Mutating a helical minibinder against a Verrucomicrobiales DUF4397 protein

Target, a DUF4397 domain-containing protein from a Verrucomicrobiales bacterium: MRAIFKLALILAAAASAQEPEGGYARLRFVNATGMEGAVLVSLDGQKLNSRGYTSGQATGHMDVLPKNYQIGLKHDTLGESQLNLELRPGEMRAVIVLAKIGETKKEGEPPEITLDHHLLEYTVLEKGSPSSLLVLQTTPLPSLEISVAGKSCTAERFKPASMVVTGDMGQFPVVHFQQRRVCSLSFHEPADAALILYADAKGTLQHIFFKNHVR

Starting binder: MDQELIELYQELMPAIRALEQRLKNRDSSGGSSSSSDDEEEEELIEQIFRLQRRIYEYAASSRQ

The site consisted mostly of target loops, with strand residues such as Ile101, Ile113 and Ala199 alongside. The binder's first helix lay against target Gly108 to Pro111, Ile101 and Pro142. Its second ran from Pro140 and Leu141, past Ala199 to Lys202, toward Met35 and Thr77. All structures and binding effects here came from computation, not experiment. Each design was built on, and compared with, the best so far, called the baseline.

1. R63K changed an arginine near the binder's C terminus that rested against target Thr77. Predicted affinity held steady. Lysine kept the contact, so either long, positive side chain seemed to serve, and arginine stayed.

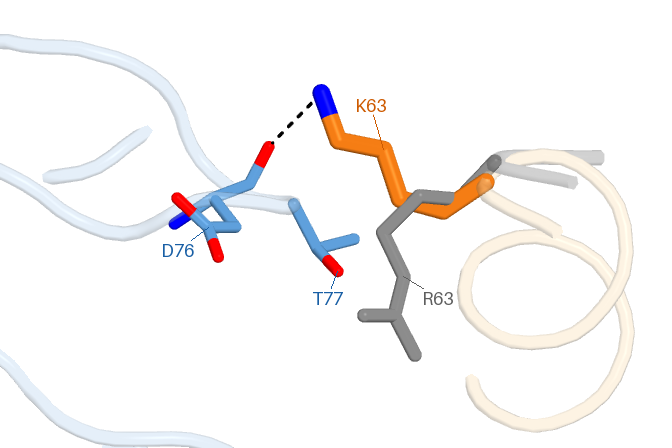
R63K beside target Asp76 and Thr77, with the old side chain gray, the new one orange and target residues blue. These views use one predicted model apiece and draw its polar contacts as dashes; the description keeps to bonds found in a majority of the models.

2. E42L replaced a second-helix glutamate that only grazed target Gln178. The design performed about like the baseline in silico and was set aside. Leucine made equally little contact, suggesting that the position was too peripheral for a hydrophobic group to pay off.

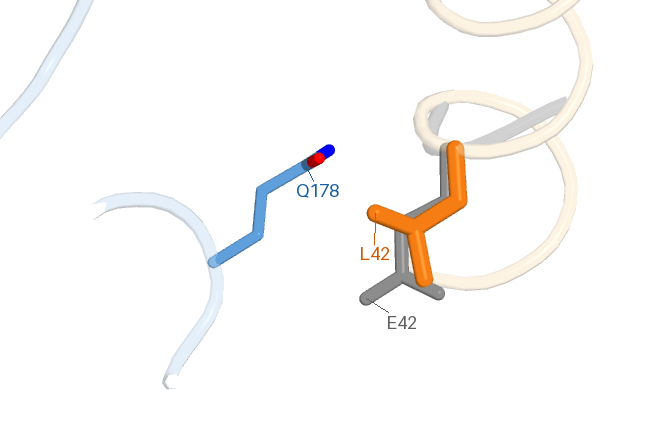
E42L near target Gln178.

3. L23F enlarged a first-helix leucine that just reached target Ser143. Predicted binding was essentially unchanged. The ring did settle against Ser143, but a small polar residue probably offered it little surface to bury. Leucine was retained.

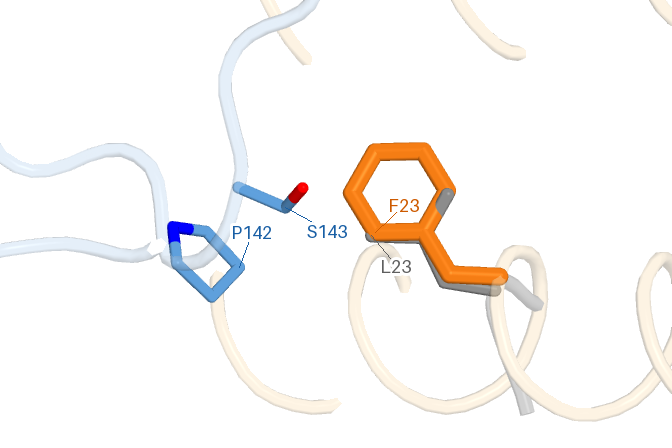
L23F with target Pro142 and Ser143.

4. Y56D swapped out a second-helix tyrosine that lay against target Gly34, Met35, Ile101 and Ala201. Predicted affinity fell sharply, and no reliable binding arrangement emerged. Aspartate likely left this largely nonpolar patch uncovered while bringing a charge that would be costly to bury. The mutation was dropped.

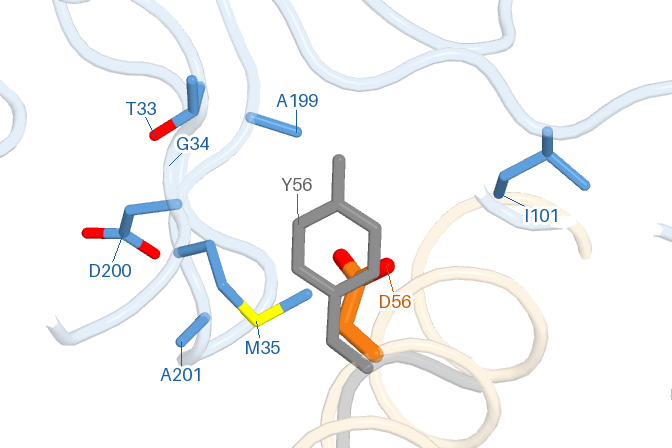
Y56D overlaid on the earlier design's pose, among target Gly34, Met35, Ile101 and Ala201.

5. I6V/I45W altered both helices. Binder Ile6 had touched target Gly108, Glu109 and Pro110, while Ile45 had touched Leu141 and Gln178. This was a much poorer predicted binder, with no trustworthy placement on the target, and it was discarded. Valine may have shortened the reach to the loop, or tryptophan may have crowded Leu141, but the pair could not be separated.

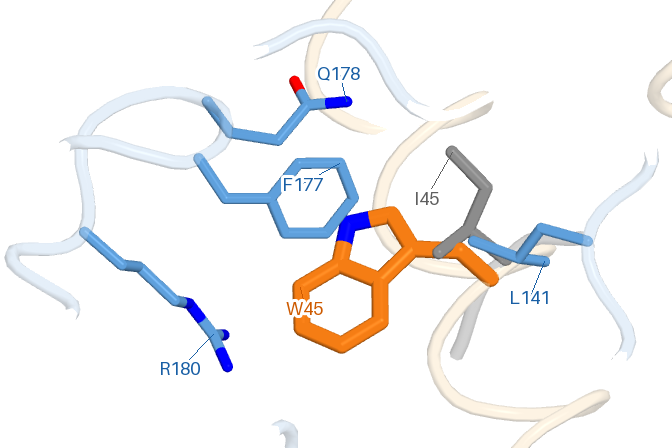
I45W with target Leu141, Phe177, Gln178 and Arg180.

6. I6G/F49L removed the binder's Ile6 side chain from the Gly108 to Pro110 loop and trimmed Phe49, which sat on target Thr139, Leu141 and Ala199. The design badly underperformed in silico, its position on the target was uncertain, and the baseline stood. Glycine tends to destabilize helices and leucine covers less area than phenylalanine, so either could have been responsible.

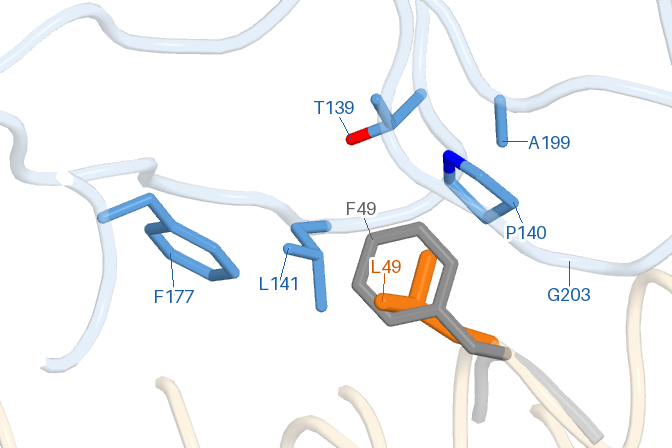
F49L with target Thr139, Pro140, Leu141 and Ala199.

7. S33A changed a serine in the binder's connecting loop that had no lasting contact with the target. No real shift in affinity was predicted. Alanine also stayed clear of the target, which likely explained the result, and it was not adopted.

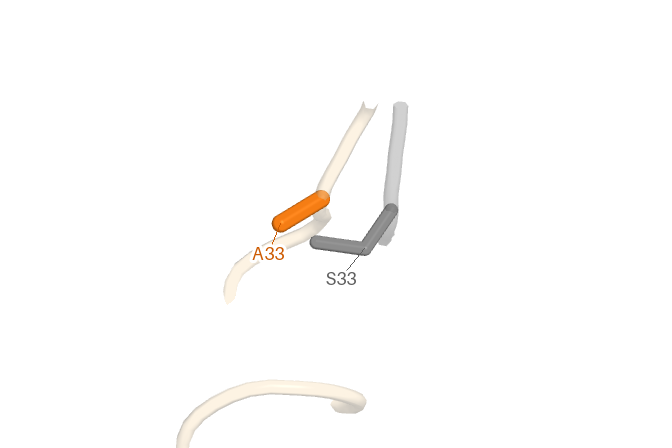
S33A, with no target residue close enough to be drawn.

8. A59F put a large ring late in the second helix, where alanine had only brushed target Met35, Thr77 and Ile113. Predicted affinity rose, and this became the baseline. Phenylalanine packed against Ile113, and binder Tyr56 now reached that residue too. The ring probably filled space over a hydrophobic strand residue that a methyl group had left open.

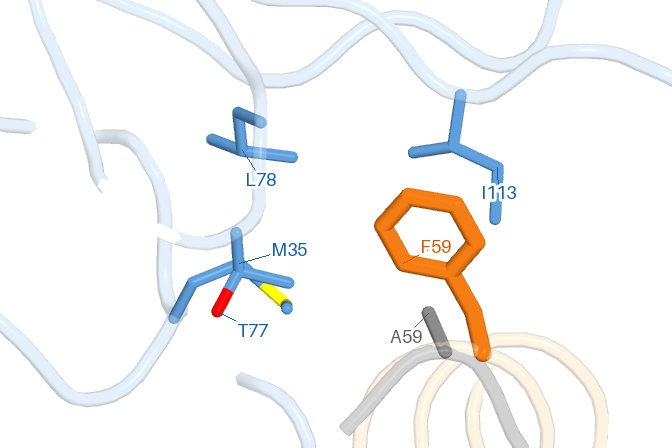
A59F among target Met35, Thr77, Leu78 and Ile113.

9. F49L, this time alone, replaced the binder ring that covered target Thr139, Leu141 and Ala199. It was predicted to impair binding severely, so phenylalanine stayed. Leucine only skimmed Pro140, Ala199 and Gly203, and binder Ile45 lost its contact with Gln178. Hydrophobicity alone was apparently insufficient here, with the broad ring needed to span the patch. This mutation could therefore have accounted for the result of design 6, though I6G remained untested on its own.

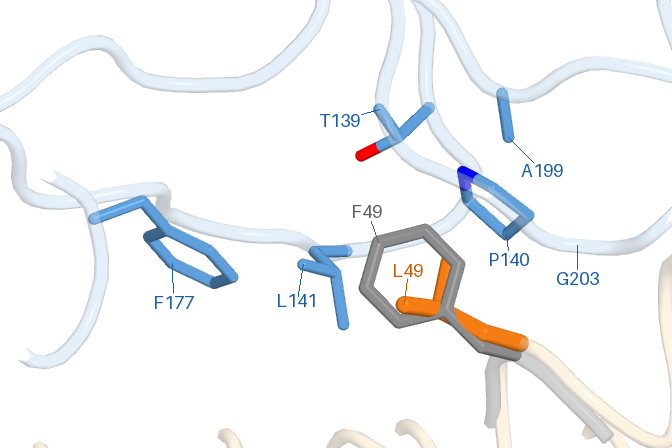
F49L among target Thr139, Pro140, Leu141, Ala199 and Gly203.

10. Q52M exchanged a polar second-helix glutamine, which lay against target Pro140, for a nonpolar residue of similar length. The result was a far poorer predicted binder and was not kept. Methionine touched Ala199 and Gly203 as well as Pro140, but binder Ile16 came away from Pro142 and Ile45 from Gln178. Glutamine had hydrogen-bonded to the target's Asp200 backbone in the starting model, so this spot may have favored a side chain able to satisfy backbone polar groups.

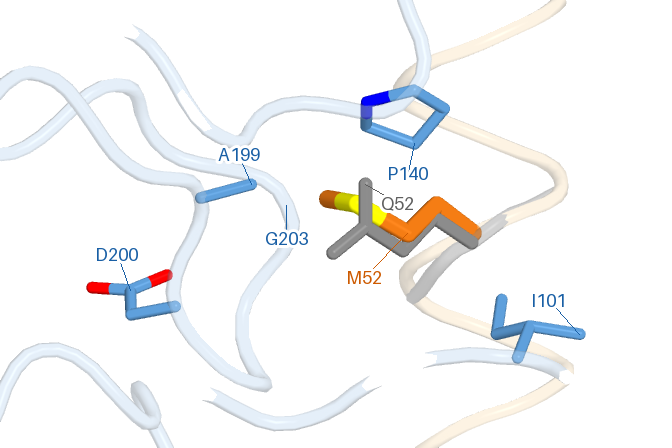
Q52M with target Pro140, Ala199, Asp200 and Gly203.

11. L23M placed a flexible side chain where binder Leu23 had made only glancing contact with target Ser143. In silico it roughly matched the baseline, which stayed in place. Methionine rested on Ser143, and binder Tyr56 gained a hydrogen bond to the Thr33 backbone. As with phenylalanine, closer contact at this edge seemed to count for little.

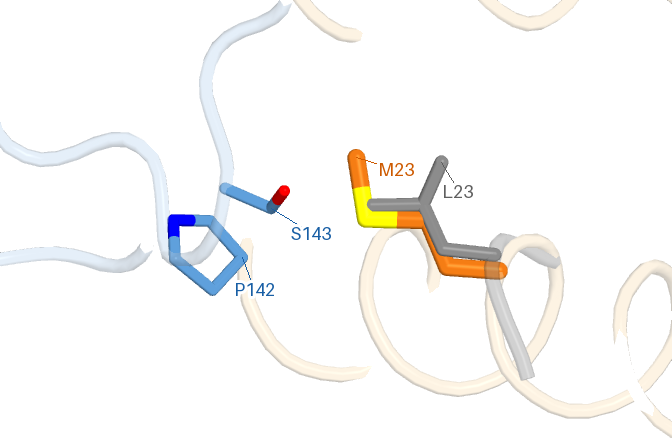
L23M beside target Pro142 and Ser143.

12. S36A/Q52H changed two second-helix residues: Ser36, which had no stable target contact, and Gln52, which leaned on target Pro140. The pair outperformed the baseline in silico and was carried forward. Histidine packed against Pro140 and Ala199 and hydrogen-bonded to the backbone of Ala199 and Asp200. Binder Tyr56 gained a hydrogen bond to the Thr33 backbone, while Arg63 lost one to that of Thr77. A ring combining packing with polar bonding was a plausible explanation. However, Ala36, though still away from the target, could have stabilized the helix, and neither mutation was tested alone.

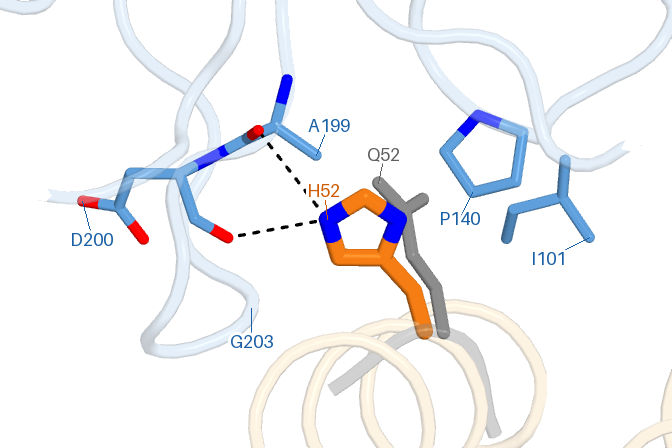
Q52H with target Pro140, Ala199, Asp200 and Gly203.

13. R63K was applied to the new baseline, where binder Arg63 touched target Asp76 and Thr77 and hydrogen-bonded to the Asp76 backbone. Predicted affinity hardly moved. Lysine kept only the Thr77 contact, implying that the hydrogen bond at this probably exposed helix end contributed little. Arginine remained.

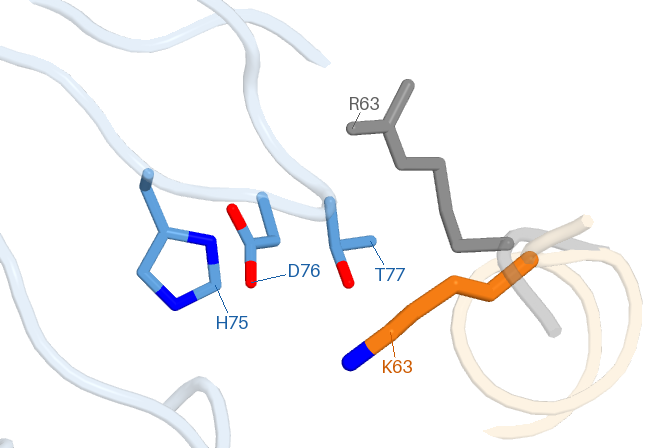
R63K near target His75, Asp76 and Thr77.

14. E46N/Y56M replaced binder Glu46, which made no consistent target contact, and Tyr56, which covered target Gly34, Met35, Ile101, Ile113 and Ala201 and hydrogen-bonded to the Thr33 backbone. The design was a comparable predicted binder and was not taken forward. Asparagine just reached Gln178, while methionine held on to Met35, Ile113 and Ala201. Binder His52 lost its hydrogen bond to Asp200, and Arg63 gained one to the Thr77 backbone. Set beside Y56D, this suggested that position 56 needed nonpolar bulk more than tyrosine specifically, although E46N might have masked a cost.

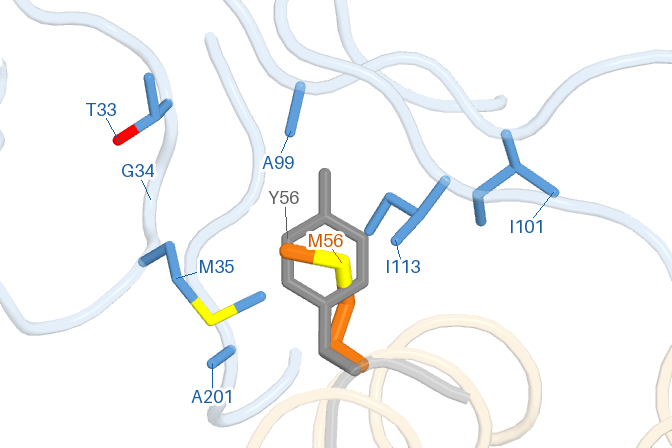
Y56M among target Thr33, Gly34, Met35, Ile101, Ile113 and Ala201.

15. L5F/R53L mutated binder Leu5, which sat on target Pro111, and Arg53, which lay along Lys202. Predicted affinity dropped steeply, and both mutations were discarded. Phe5 reached Pro110, Pro111 and Ile113, and Leu53 touched Lys202 and Gly203. Elsewhere, binder Phe59 met Thr77 and Arg63 formed a salt bridge with Glu112. But His52 lost its Ala199 packing and its Asp200 hydrogen bond, and Ile55 left Ile101. The binder may have shifted, trading central contacts for peripheral ones, though which mutation was responsible was unclear.

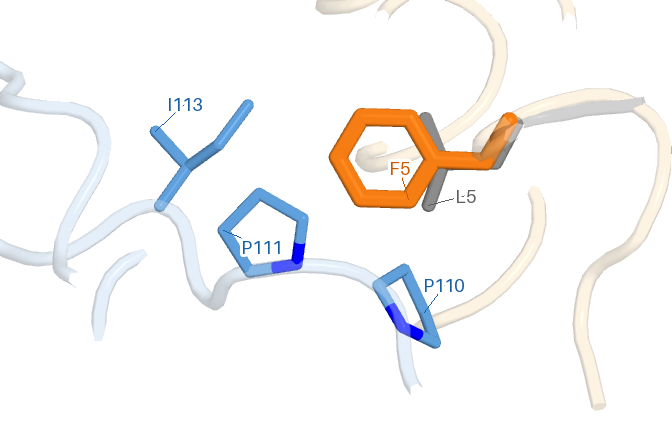
L5F with target Pro110, Pro111 and Ile113.

16. L5A/Y9F shortened binder Leu5, again over target Pro111, and removed the hydroxyl from Tyr9, which touched Ile101, Thr104 and Pro111. The pair was predicted neither to improve nor to impair binding appreciably, and the baseline was kept. Alanine only grazed Pro110 and Pro111, while phenylalanine retained Ile101 and Pro111. Binder Tyr56 gave up Gly34 and its Thr33 hydrogen bond but gained Ala99, and Phe59 traded Glu112 for Thr77. The ring at position 9 probably mattered more than its hydroxyl or a large residue at position 5.

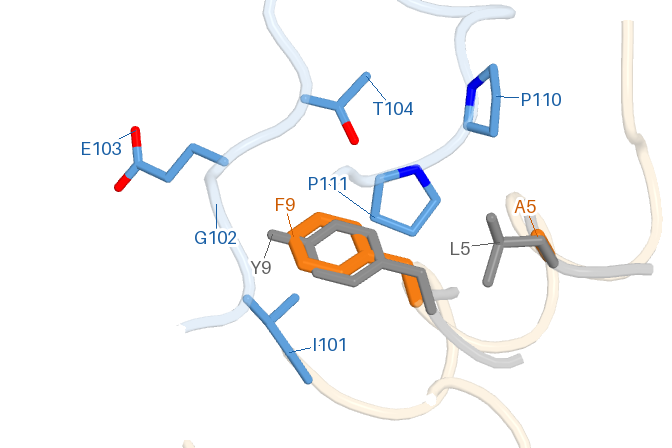
Y9F and L5A near target Ile101, Thr104, Pro110 and Pro111.

The best overall was design 12, carrying S36A/Q52H/A59F. It was a far better predicted binder than the starting design, with a confidently modelled interface.

Final binder: MDQELIELYQELMPAIRALEQRLKNRDSSGGSSSSADDEEEEELIEQIFRLHRRIYEYFASSRQ

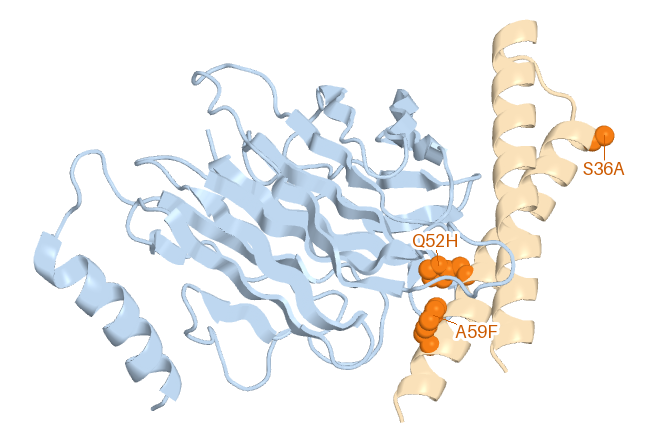
The final complex, with the target pale blue, the binder pale orange and side chains that differ from the start as orange spheres.

The predictions favored an interface built around the binder's second helix: phenylalanine at 49 over target Thr139 to Leu141 and Ala199, a large, mostly nonpolar residue at 56 over Met35 and Ala201, and phenylalanine at 59 against Ile113. Position 52 appeared to want a hydrogen-bonding side chain facing the Ala199 and Asp200 backbone, with histidine present in the best design. On the first helix, Ile6 and an aromatic ring at 9 covered the Pro110 and Pro111 loop, though neither was tested in isolation. The mutations tried at 23, 33, 42 and 63 made little predicted difference. The predictions argued against leucine at 49, methionine at 52 and aspartate at 56, and against the pairs I6V/I45W, I6G/F49L and L5F/R53L. Added contacts did not improve predicted binding when they lay at the rim or came at the expense of central ones.